# Shaping a helical minibinder against a Rhizobium DUF4180 protein

An arginine stands out at the binding site of our target, the DUF4180 domain-containing protein from Rhizobium. Its positive tip can pair with an acid or a backbone carbonyl, while its long stem offers a surface for nonpolar side chains. Around it lies a mostly helical site of mixed polar and hydrophobic character.

Target sequence: MSNDIRLSHGFRVLLRNPDGKPLSAESGINDLIGQALGEAVDWVVLPVARLPEGFLTLRSGIAGAAIQKFVNYKVRIAIIGRIDAELAASKALQSFVLEANRGTTCWFLDTMEEFEAKLSAFSTPA

Starting binder sequence: MRRLSRRERRRRRDRLADRAAEILNREFREFAAGAPEDAAARLFFFYQKLFQLVLEAIDRAVQ

The predicted pose of the binder on its target:
């Protein structure tokens, strides 16, 4: 299989291949959720290179629509990779990433190591 | 009034949640289209929070 499913800190995690094309904004996100539900995963790890075009432009509605679906179907996503240029260009994106990382549905992290660390802390009662 | 099975309640819940998300995202795009960047960010967070509240209400109603 081109995708990898692992157990991490009690969660089933779907790792998406970084070498694929960007997902389409609607059908690609729907397919991702369908795969997550079909494999009964709790978390999807998506490399930044796989994000739909316009996802990081908040007014496009692409990120918002995707997050609403993840919340609705109880599938969480971690977007892995650096987005320094995009953050530098948009204060709205900076605010969004900060708030997303304070929540439990969508995380923006630089590396898999950061994801594992954050997931470990998430599995520990507050 | 007829009773719904667990599967029927889940399907109803999903339809309501998807419909709510469609409406809220469309309204967000409409209001954000001409908004300054900071206002668009605040609108984004408002609609995400509103969706969470609507989803909680839907879950309680179909439980």
């Amino acid at each position: 299989m081109s995708n990898d499913i692992r157990l991490s800190h009690g969660f089933r995690v779907l790792l998406r291949n970084p070498d694929g094309k960007p997902l389409s904004a609607e059908s690609g996100i729907n397919d991702l959720i369908g795969q997550a539900l079909g494999e009964a995963v709790d978390w999807v790890v998506l490399p930044v290179a796989r994000l739909p075009e316009g996802f990081l432009t908040l007014r496009s509605g692409i990120a918002g629509a995707a997050i609403q679906k993840f919340v609705n179907y109880k599938v969480r996503i971690a977007i892995i990779g650096r987005i320094d240029a995009e953050l530098a260009a948009s204060k709205a994106l900076q605010s969004f990433v900060l708030e997303a990382n304070r929540g439990t549905t969508c995380w923006f992290l630089d590396t898999m190591e950061e994801f594992e660390a954050k997931l470990s802390a998430f599995s520990t009662p507050a | 009034m007829r009773r719904l099975s667990r599967r029927e309640r889940r399907r109803r819940r999903d339809r309501l949640a998807d419909r709510a998300a469609e409406i809220l995202n469309r309204e967000f795009r409409e209001f954000a289209a001409g908004a300054p960047e900071d206002a668009a960010a605040r609108l984004f967070f408002f609609y995400q929070k509103l969706f969470q509240l609507v989803l909680e209400a839907i879950d309680r109603a179909v439980q």

The binder has 63 residues, arranged as two helices joined by a loop. The loop lies by that arginine, target R59, and the helices run past target G64 toward V71, N72 and Y73. All structures and changes in binding here come from computation, not experiment. Each variant is made from, and compared with, the best design so far, which we call the template.

## Variant 1

Q: What happens when the binder takes on A17H, P36W, E37H and F51L?

A: It ranks far lower. In the template, A17 of the first helix rests on target N72, and loop residue P36 grazes target R59. On the second helix, E37 forms a salt bridge with R59, and F51 covers target Q68 and V71. The variant cannot be placed reliably, so its contacts are unknown. Losing the acid is one plausible cost among several.

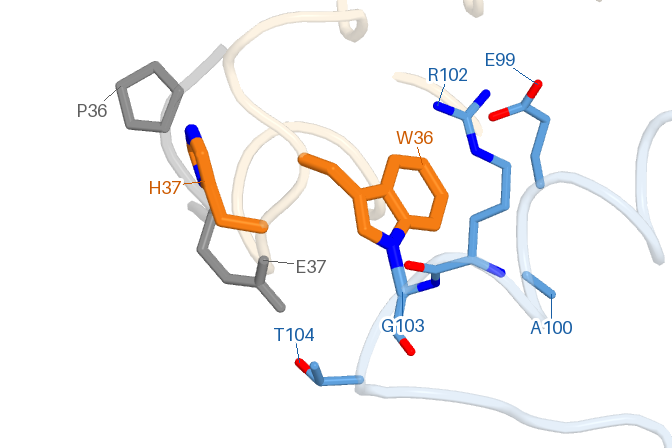
P36W and E37H near target E99, R102 and T104, with the old binder overlaid on the new pose, old side chains in gray, new ones in orange and target residues in blue. Here and below, any dashes link polar atoms that lie close in one sampled model; a bond that most other predictions lack is treated as absent in the text.

## Variant 2

Q: How does the pair F28Y and A35L fare?

A: Predicted binding is reduced. Binder F28, on the first helix, lies against target L58, R59 and G61, while the backbone of loop residue A35 hydrogen-bonds to R59. The new pose is uncertain. An added hydroxyl may fit poorly there, or leucine may crowd the loop.

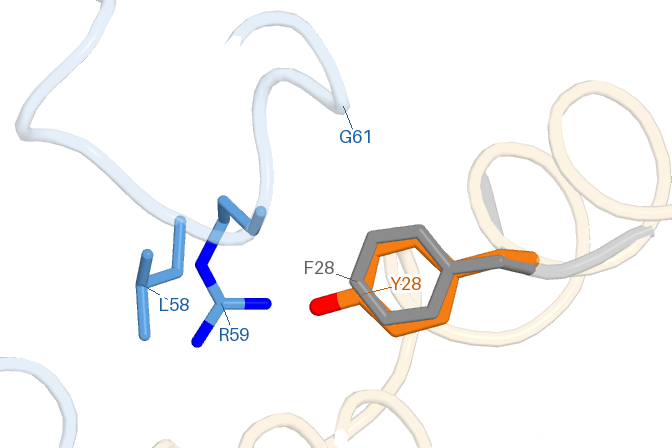
F28Y beside target L58, R59 and G61.

## Variant 3

Q: What do you expect from D18S with Q48R?

A: The variant ranks lower. Binder D18, on the first helix, hydrogen-bonds to target N72 and Y73, and Q48, on the second, to the backbone of target G64. Serine may be too short and arginine too large for these roles, though there is no dependable pose to check.

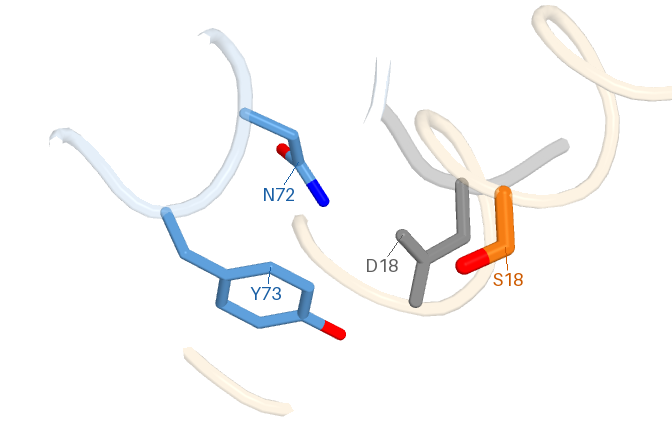
D18S with target N72 and Y73.

## Variant 4

Q: Suppose we combine E37M and F51Q?

A: Predicted affinity decreases sharply. Methionine cannot reproduce the salt bridge from binder E37 to target R59, and glutamine puts a polar amide where F51 lays a ring on target V71. Either could explain the drop, but the new interface is unresolved.

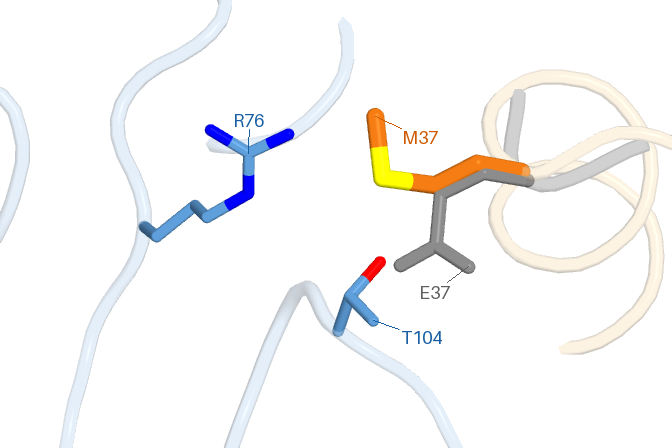
E37M near target R76 and T104, with the old binder overlaid on the new pose.

## Variant 5

Q: Where do R13F, A21G, D38G and Q48M take us?

A: Far below the template. Phenylalanine cannot make the hydrogen bonds from binder R13 to target N72, nor methionine the bond from Q48 to target G64. Glycine removes the A21 methyl that meets target Q68, while D38 has no lasting contact to lose. The glycines might also loosen both helices, but without a trustworthy pose the cause stays open.

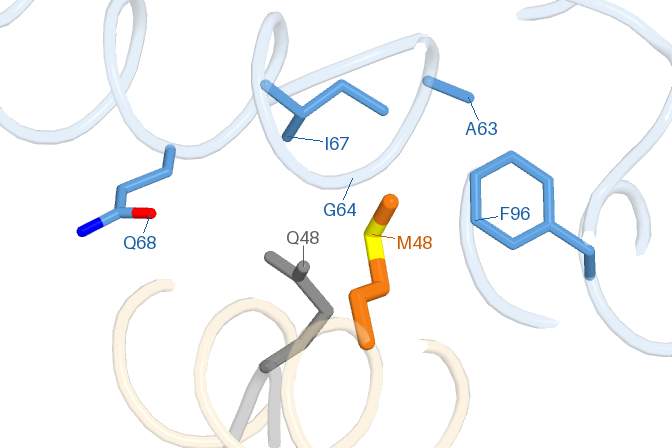
Q48M among target G64, I67, Q68 and F96.

## Variant 6

Q: What follows from A17T and F44Y?

A: Predicted binding is greatly reduced. Binder F44, on the second helix, sits against a nonpolar patch of target L58, G64 and F96, and A17 touches target N72. Each mutation adds a hydroxyl, and branched threonine also suits a helix less well than alanine. The variant's placement is too doubtful to show which matters.

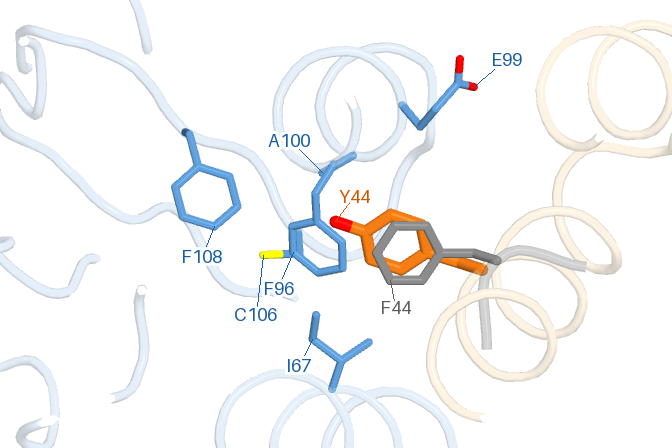
F44Y near target I67, F96 and F108, with the old binder overlaid on the new pose.

## Variant 7

Q: How does E37M do alongside Q48T?

A: Predicted affinity decreases. The binder again gives up the acid facing target R59, and threonine probably lacks glutamine's reach toward the backbone of target G64. Both explanations are inferred from the template, since no reliable complex emerges.

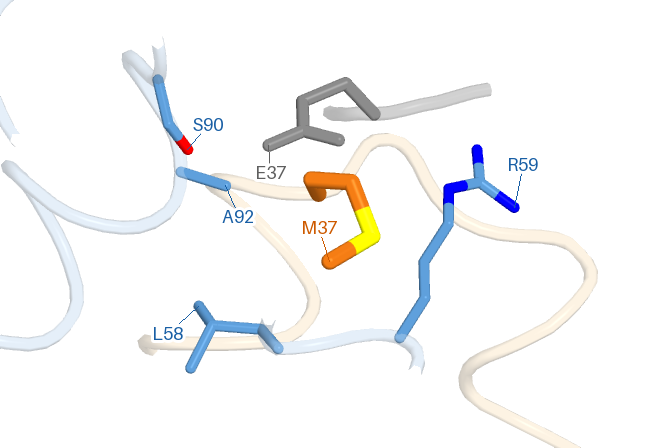
E37M with target L58, R59, S90 and A92.

## Variant 8

Q: What about P36V together with D59L?

A: This variant ranks much lower. The contacts do not explain why: binder P36 only brushes target R59, binder D59 near the end of the second helix has no steady partner, and the new pose is uncertain. Proline may help by holding the loop in shape.

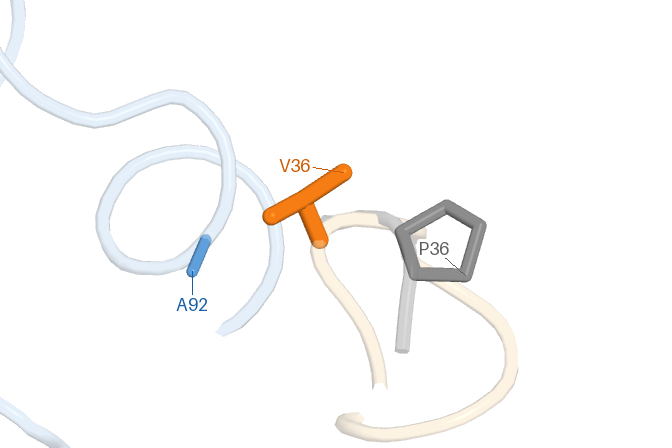
P36V near target A92, with the old binder overlaid on the new pose.

## Variant 9

Q: How would you rank D18A, R29K, F44L and F51W together?

A: They bring a large decrease in predicted affinity. Alanine cannot keep the hydrogen bonds of binder D18 to target N72 and Y73, and lysine replaces the arginine lying over target S60 and G61. Leucine offers less surface to the patch around target F96, while tryptophan needs more room by target V71. Poor fit is plausible, though the modelled complex is unreliable.

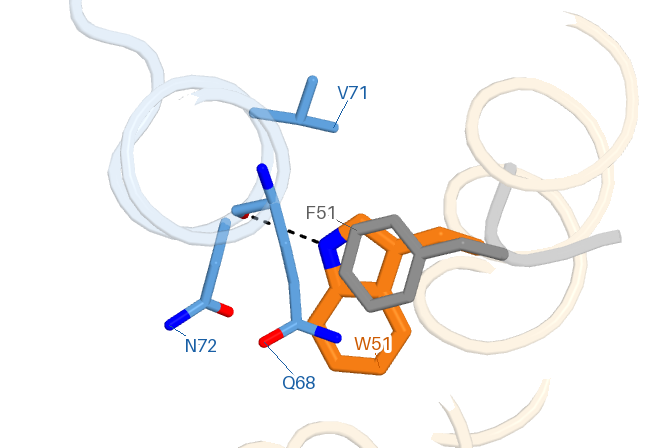
F51W beside target Q68, V71 and N72.

## Variant 10

Q: What if the second helix carries A41E, F44Y, F45W and L55E?

A: The design ranks far lower, with no clear pose. In the template, A41 meets target A92 and L55 meets target V71, so both glutamates replace nonpolar contacts and may be costly to bury. The rings at binder positions 44 and 45, both against target F96, also grow.

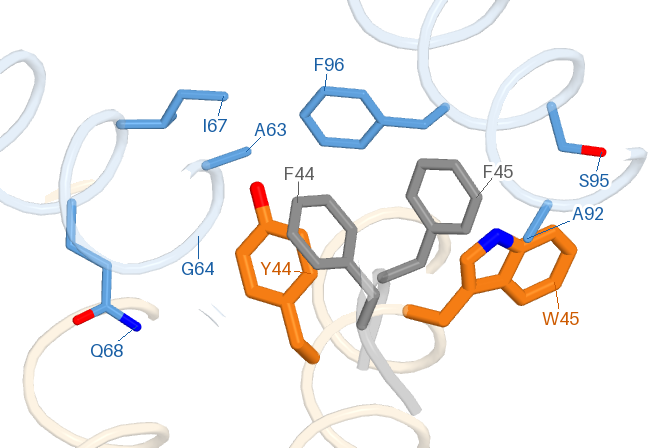
F44Y and F45W among target G64, I67, S95 and F96.

## Variant 11

Q: What comes of D18E, A21G, E37D and K49R?

A: Predicted binding is improved, and all four mutations enter the template. Binder E18 still hydrogen-bonds to and leans on target Y73, but lets go of N72. D37 keeps the salt bridge to target R59 and trades a hydrogen bond with S90 for one with the K91 backbone. G21 now only skims target Q68, and R49, like the lysine, has no steady contact.

Elsewhere, binder N25 gains a hydrogen bond to the backbone of target G61. Keeping the charges while adjusting their reach may let the helices settle better, but no single mutation can take the credit.

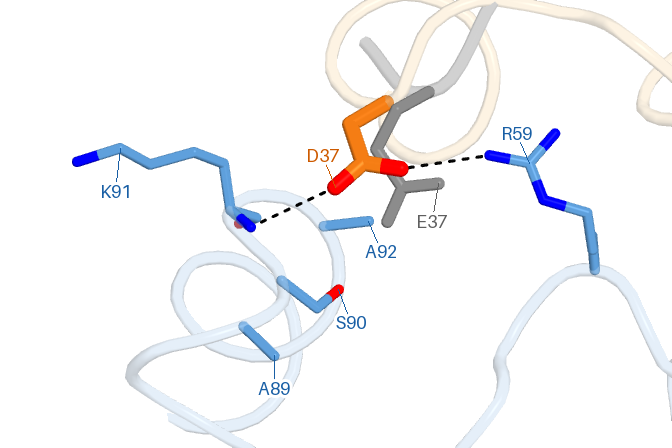
E37D with target R59, S90, K91 and A92.

## Variant 12

Q: How does the template respond to F45R and Q52L?

A: The variant ranks higher and becomes the template. The contacts offer little explanation. Binder F45 lies against target S95, F96 and E99, whereas R45 merely grazes E99. Position 52 brushes target V71 before and after, and binder A32 loses its packing against target R59. Arginine may benefit from the negative charge of E99, or leucine may steady the helix.

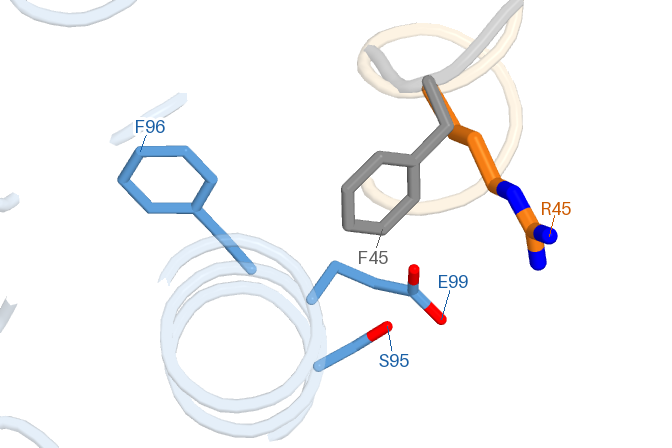
F45R beside target S95, F96 and E99.

## Variant 13

Q: What is the effect of P36W with A41K?

A: Predicted affinity falls steeply. Binder A41 fits against target A92, where a long, charged lysine may find no room. Tryptophan replaces the loop proline at the edge of target R59. With the new pose in doubt, we cannot separate crowding from a change in loop shape.

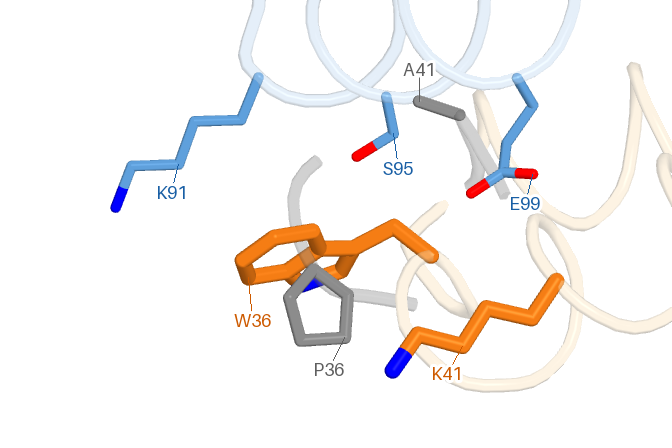
A41K and P36W near target K91, S95 and E99, with the old binder overlaid on the new pose.

## Variant 14

Q: And if we try D37Q and F51H?

A: The ranking drops a long way, and no convincing pose remains. In this template, D37 rests on target A92 and hydrogen-bonds to the backbone of K91 and A92. These begin a helix, where exposed backbone amides generally welcome a negative charge that glutamine lacks. Histidine, meanwhile, is smaller and more polar than the phenylalanine covering target Q68 and V71. Both changes may contribute.

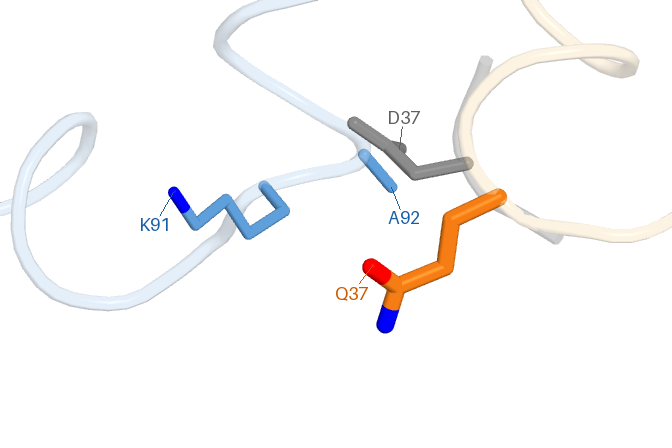
D37Q near target K91 and A92, with the old binder overlaid on the new pose.

## Variant 15

Q: Where do D14N and A40V leave the design?

A: Predicted affinity increases, and both mutations are carried forward. Binder N14, on the first helix, lies against target Y73 just as aspartate does. On the second helix, A40 hardly reaches target R59, but V40 nestles against both R59 and A92. Binder A32 also regains its packing on R59, and Q48 its hydrogen bond to the target G64 backbone. Valine plausibly fills a small gap, although its effect is not isolated from D14N.

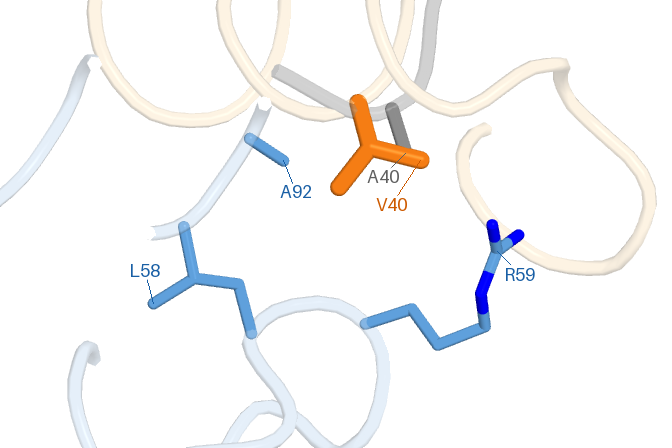
A40V with target L58, R59 and A92.

## Variant 16

Q: What do G21N, N25V, F28S and F44I do together?

A: They reduce predicted binding severely. Valine cannot make the side-chain hydrogen bond from binder N25 to target G61, and asparagine adds bulk by target Q68. Both phenylalanines that meet target L58 disappear, which probably strips away much of the hydrophobic contact. The variant itself cannot be positioned with confidence.

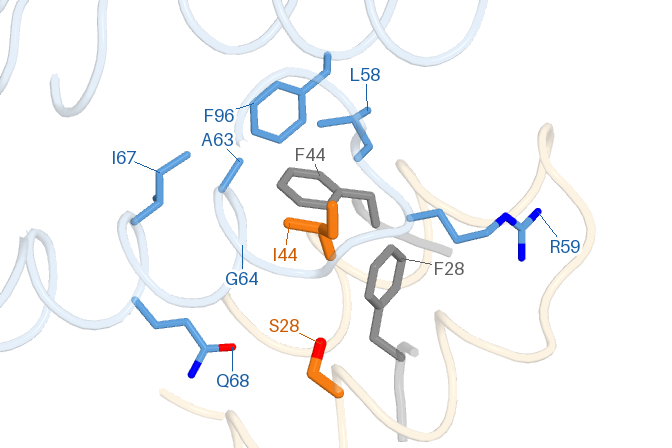
F44I and F28S among target L58, R59, G64 and F96.

## Variant 17

Q: How does F44Y fare when paired with Q48S?

A: Predicted binding is essentially unchanged, so the template stays. Binder Y44 occupies the same patch of target L58, G64 and F96 as phenylalanine. S48 loses the hydrogen bond to G64, while the backbone of binder G21 gains one to target Q68. Tyrosine can therefore fit here. The drops in variants 6 and 10 may reflect their other mutations, or the smaller serine and newer template may accommodate it better.

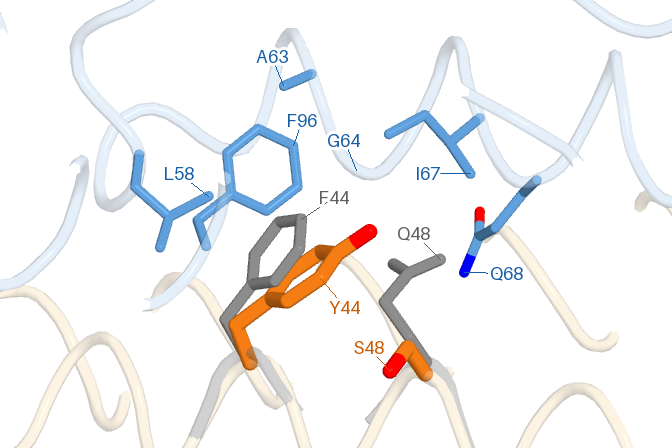
F44Y and Q48S with target L58, G64, Q68 and F96.

## Variant 18

Q: What is your guess for E18L with F28W?

A: The variant ranks far lower. Binder L18 loses glutamate's hydrogen bond to target Y73 and only skims K69, N72 and Y73. W28 stays on target L58 and R59 and bonds to the L58 backbone, but leaves G61.

The effects spread. Binder D37 gains a salt bridge to target R59 but no longer rests on A92, binder R29 comes off target G61, and Q48 loses its bond to target G64. The larger ring may shift the binder, or the lost polar anchor may let it slip.

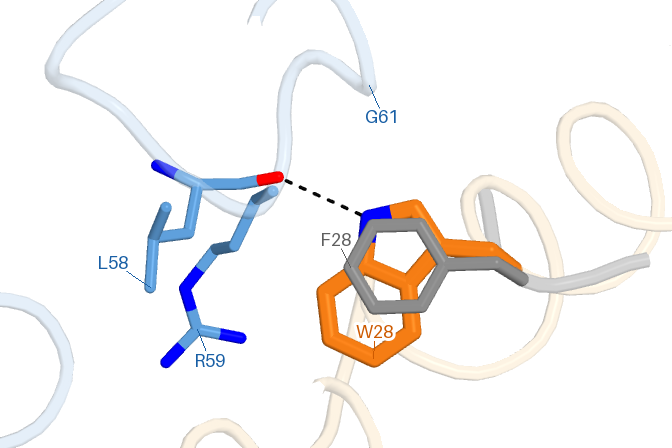
F28W beside target L58, R59 and G61.

## Variant 19

Q: What happens with N14D and Q48M?

A: The variant ranks about level with the template, which is kept. Binder position 14 lies on target Y73 with either side chain. M48 exchanges the hydrogen bond to target G64 for packing against I67 and Q68, and the binder's G21 backbone bonds to Q68. These gains and losses may roughly cancel.

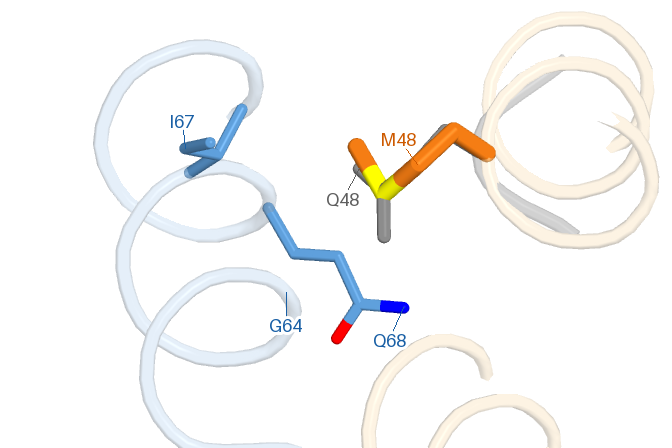
Q48M with target G64, I67 and Q68.

## What this target wants from a binder

The best design is variant 15, which ranks far higher than the start and has a confidently predicted interface. It carries D14N, D18E, A21G, E37D, A40V, F45R, K49R and Q52L.

Final binder sequence: MRRLSRRERRRRRNRLAERAGEILNREFREFAAGAPDDAVARLFRFYQRLFLLVLEAIDRAVQ

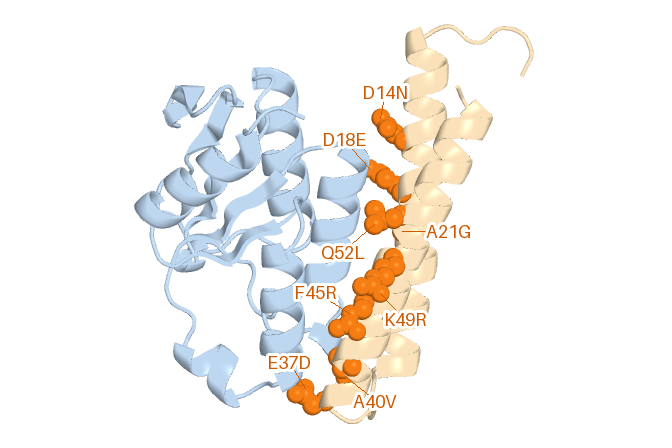
The whole final complex, with the target in pale blue, the binder in pale orange and side chains that differ from the start as orange spheres.

The predictions favor an aromatic core on the binder: F28 against target L58, R59 and G61, F44 against L58, G64 and F96, and F51 against Q68 and V71. Every variant that changes F28 or F51 ranks lower, while position 44 accepts tyrosine in one setting. Because mutations always come in groups, these preferences are inferences.

Near target R59 and A92, the predictions favor an acid at binder position 37, compact nonpolar residues at 40 and 41, and the original proline-containing loop, with the backbones of A32 and A35 bonding to R59. Along the first helix, they favor polar anchors: R13 to target N72, an acid at 18 to target Y73, and N25 to the target G61 backbone. In the final model, binder R45 and R49 both form salt bridges with target E99, and L52 rests on target V71, although these contacts are faint or absent when the mutations first appear. Position 48 seems more permissive, with glutamine, serine and methionine all found in similarly ranked designs.

For predicted binding, the changes to avoid are removing the acids at binder positions 18 and 37, resizing the rings at 28 and 51, replacing P36, and putting a long, charged side chain at 41.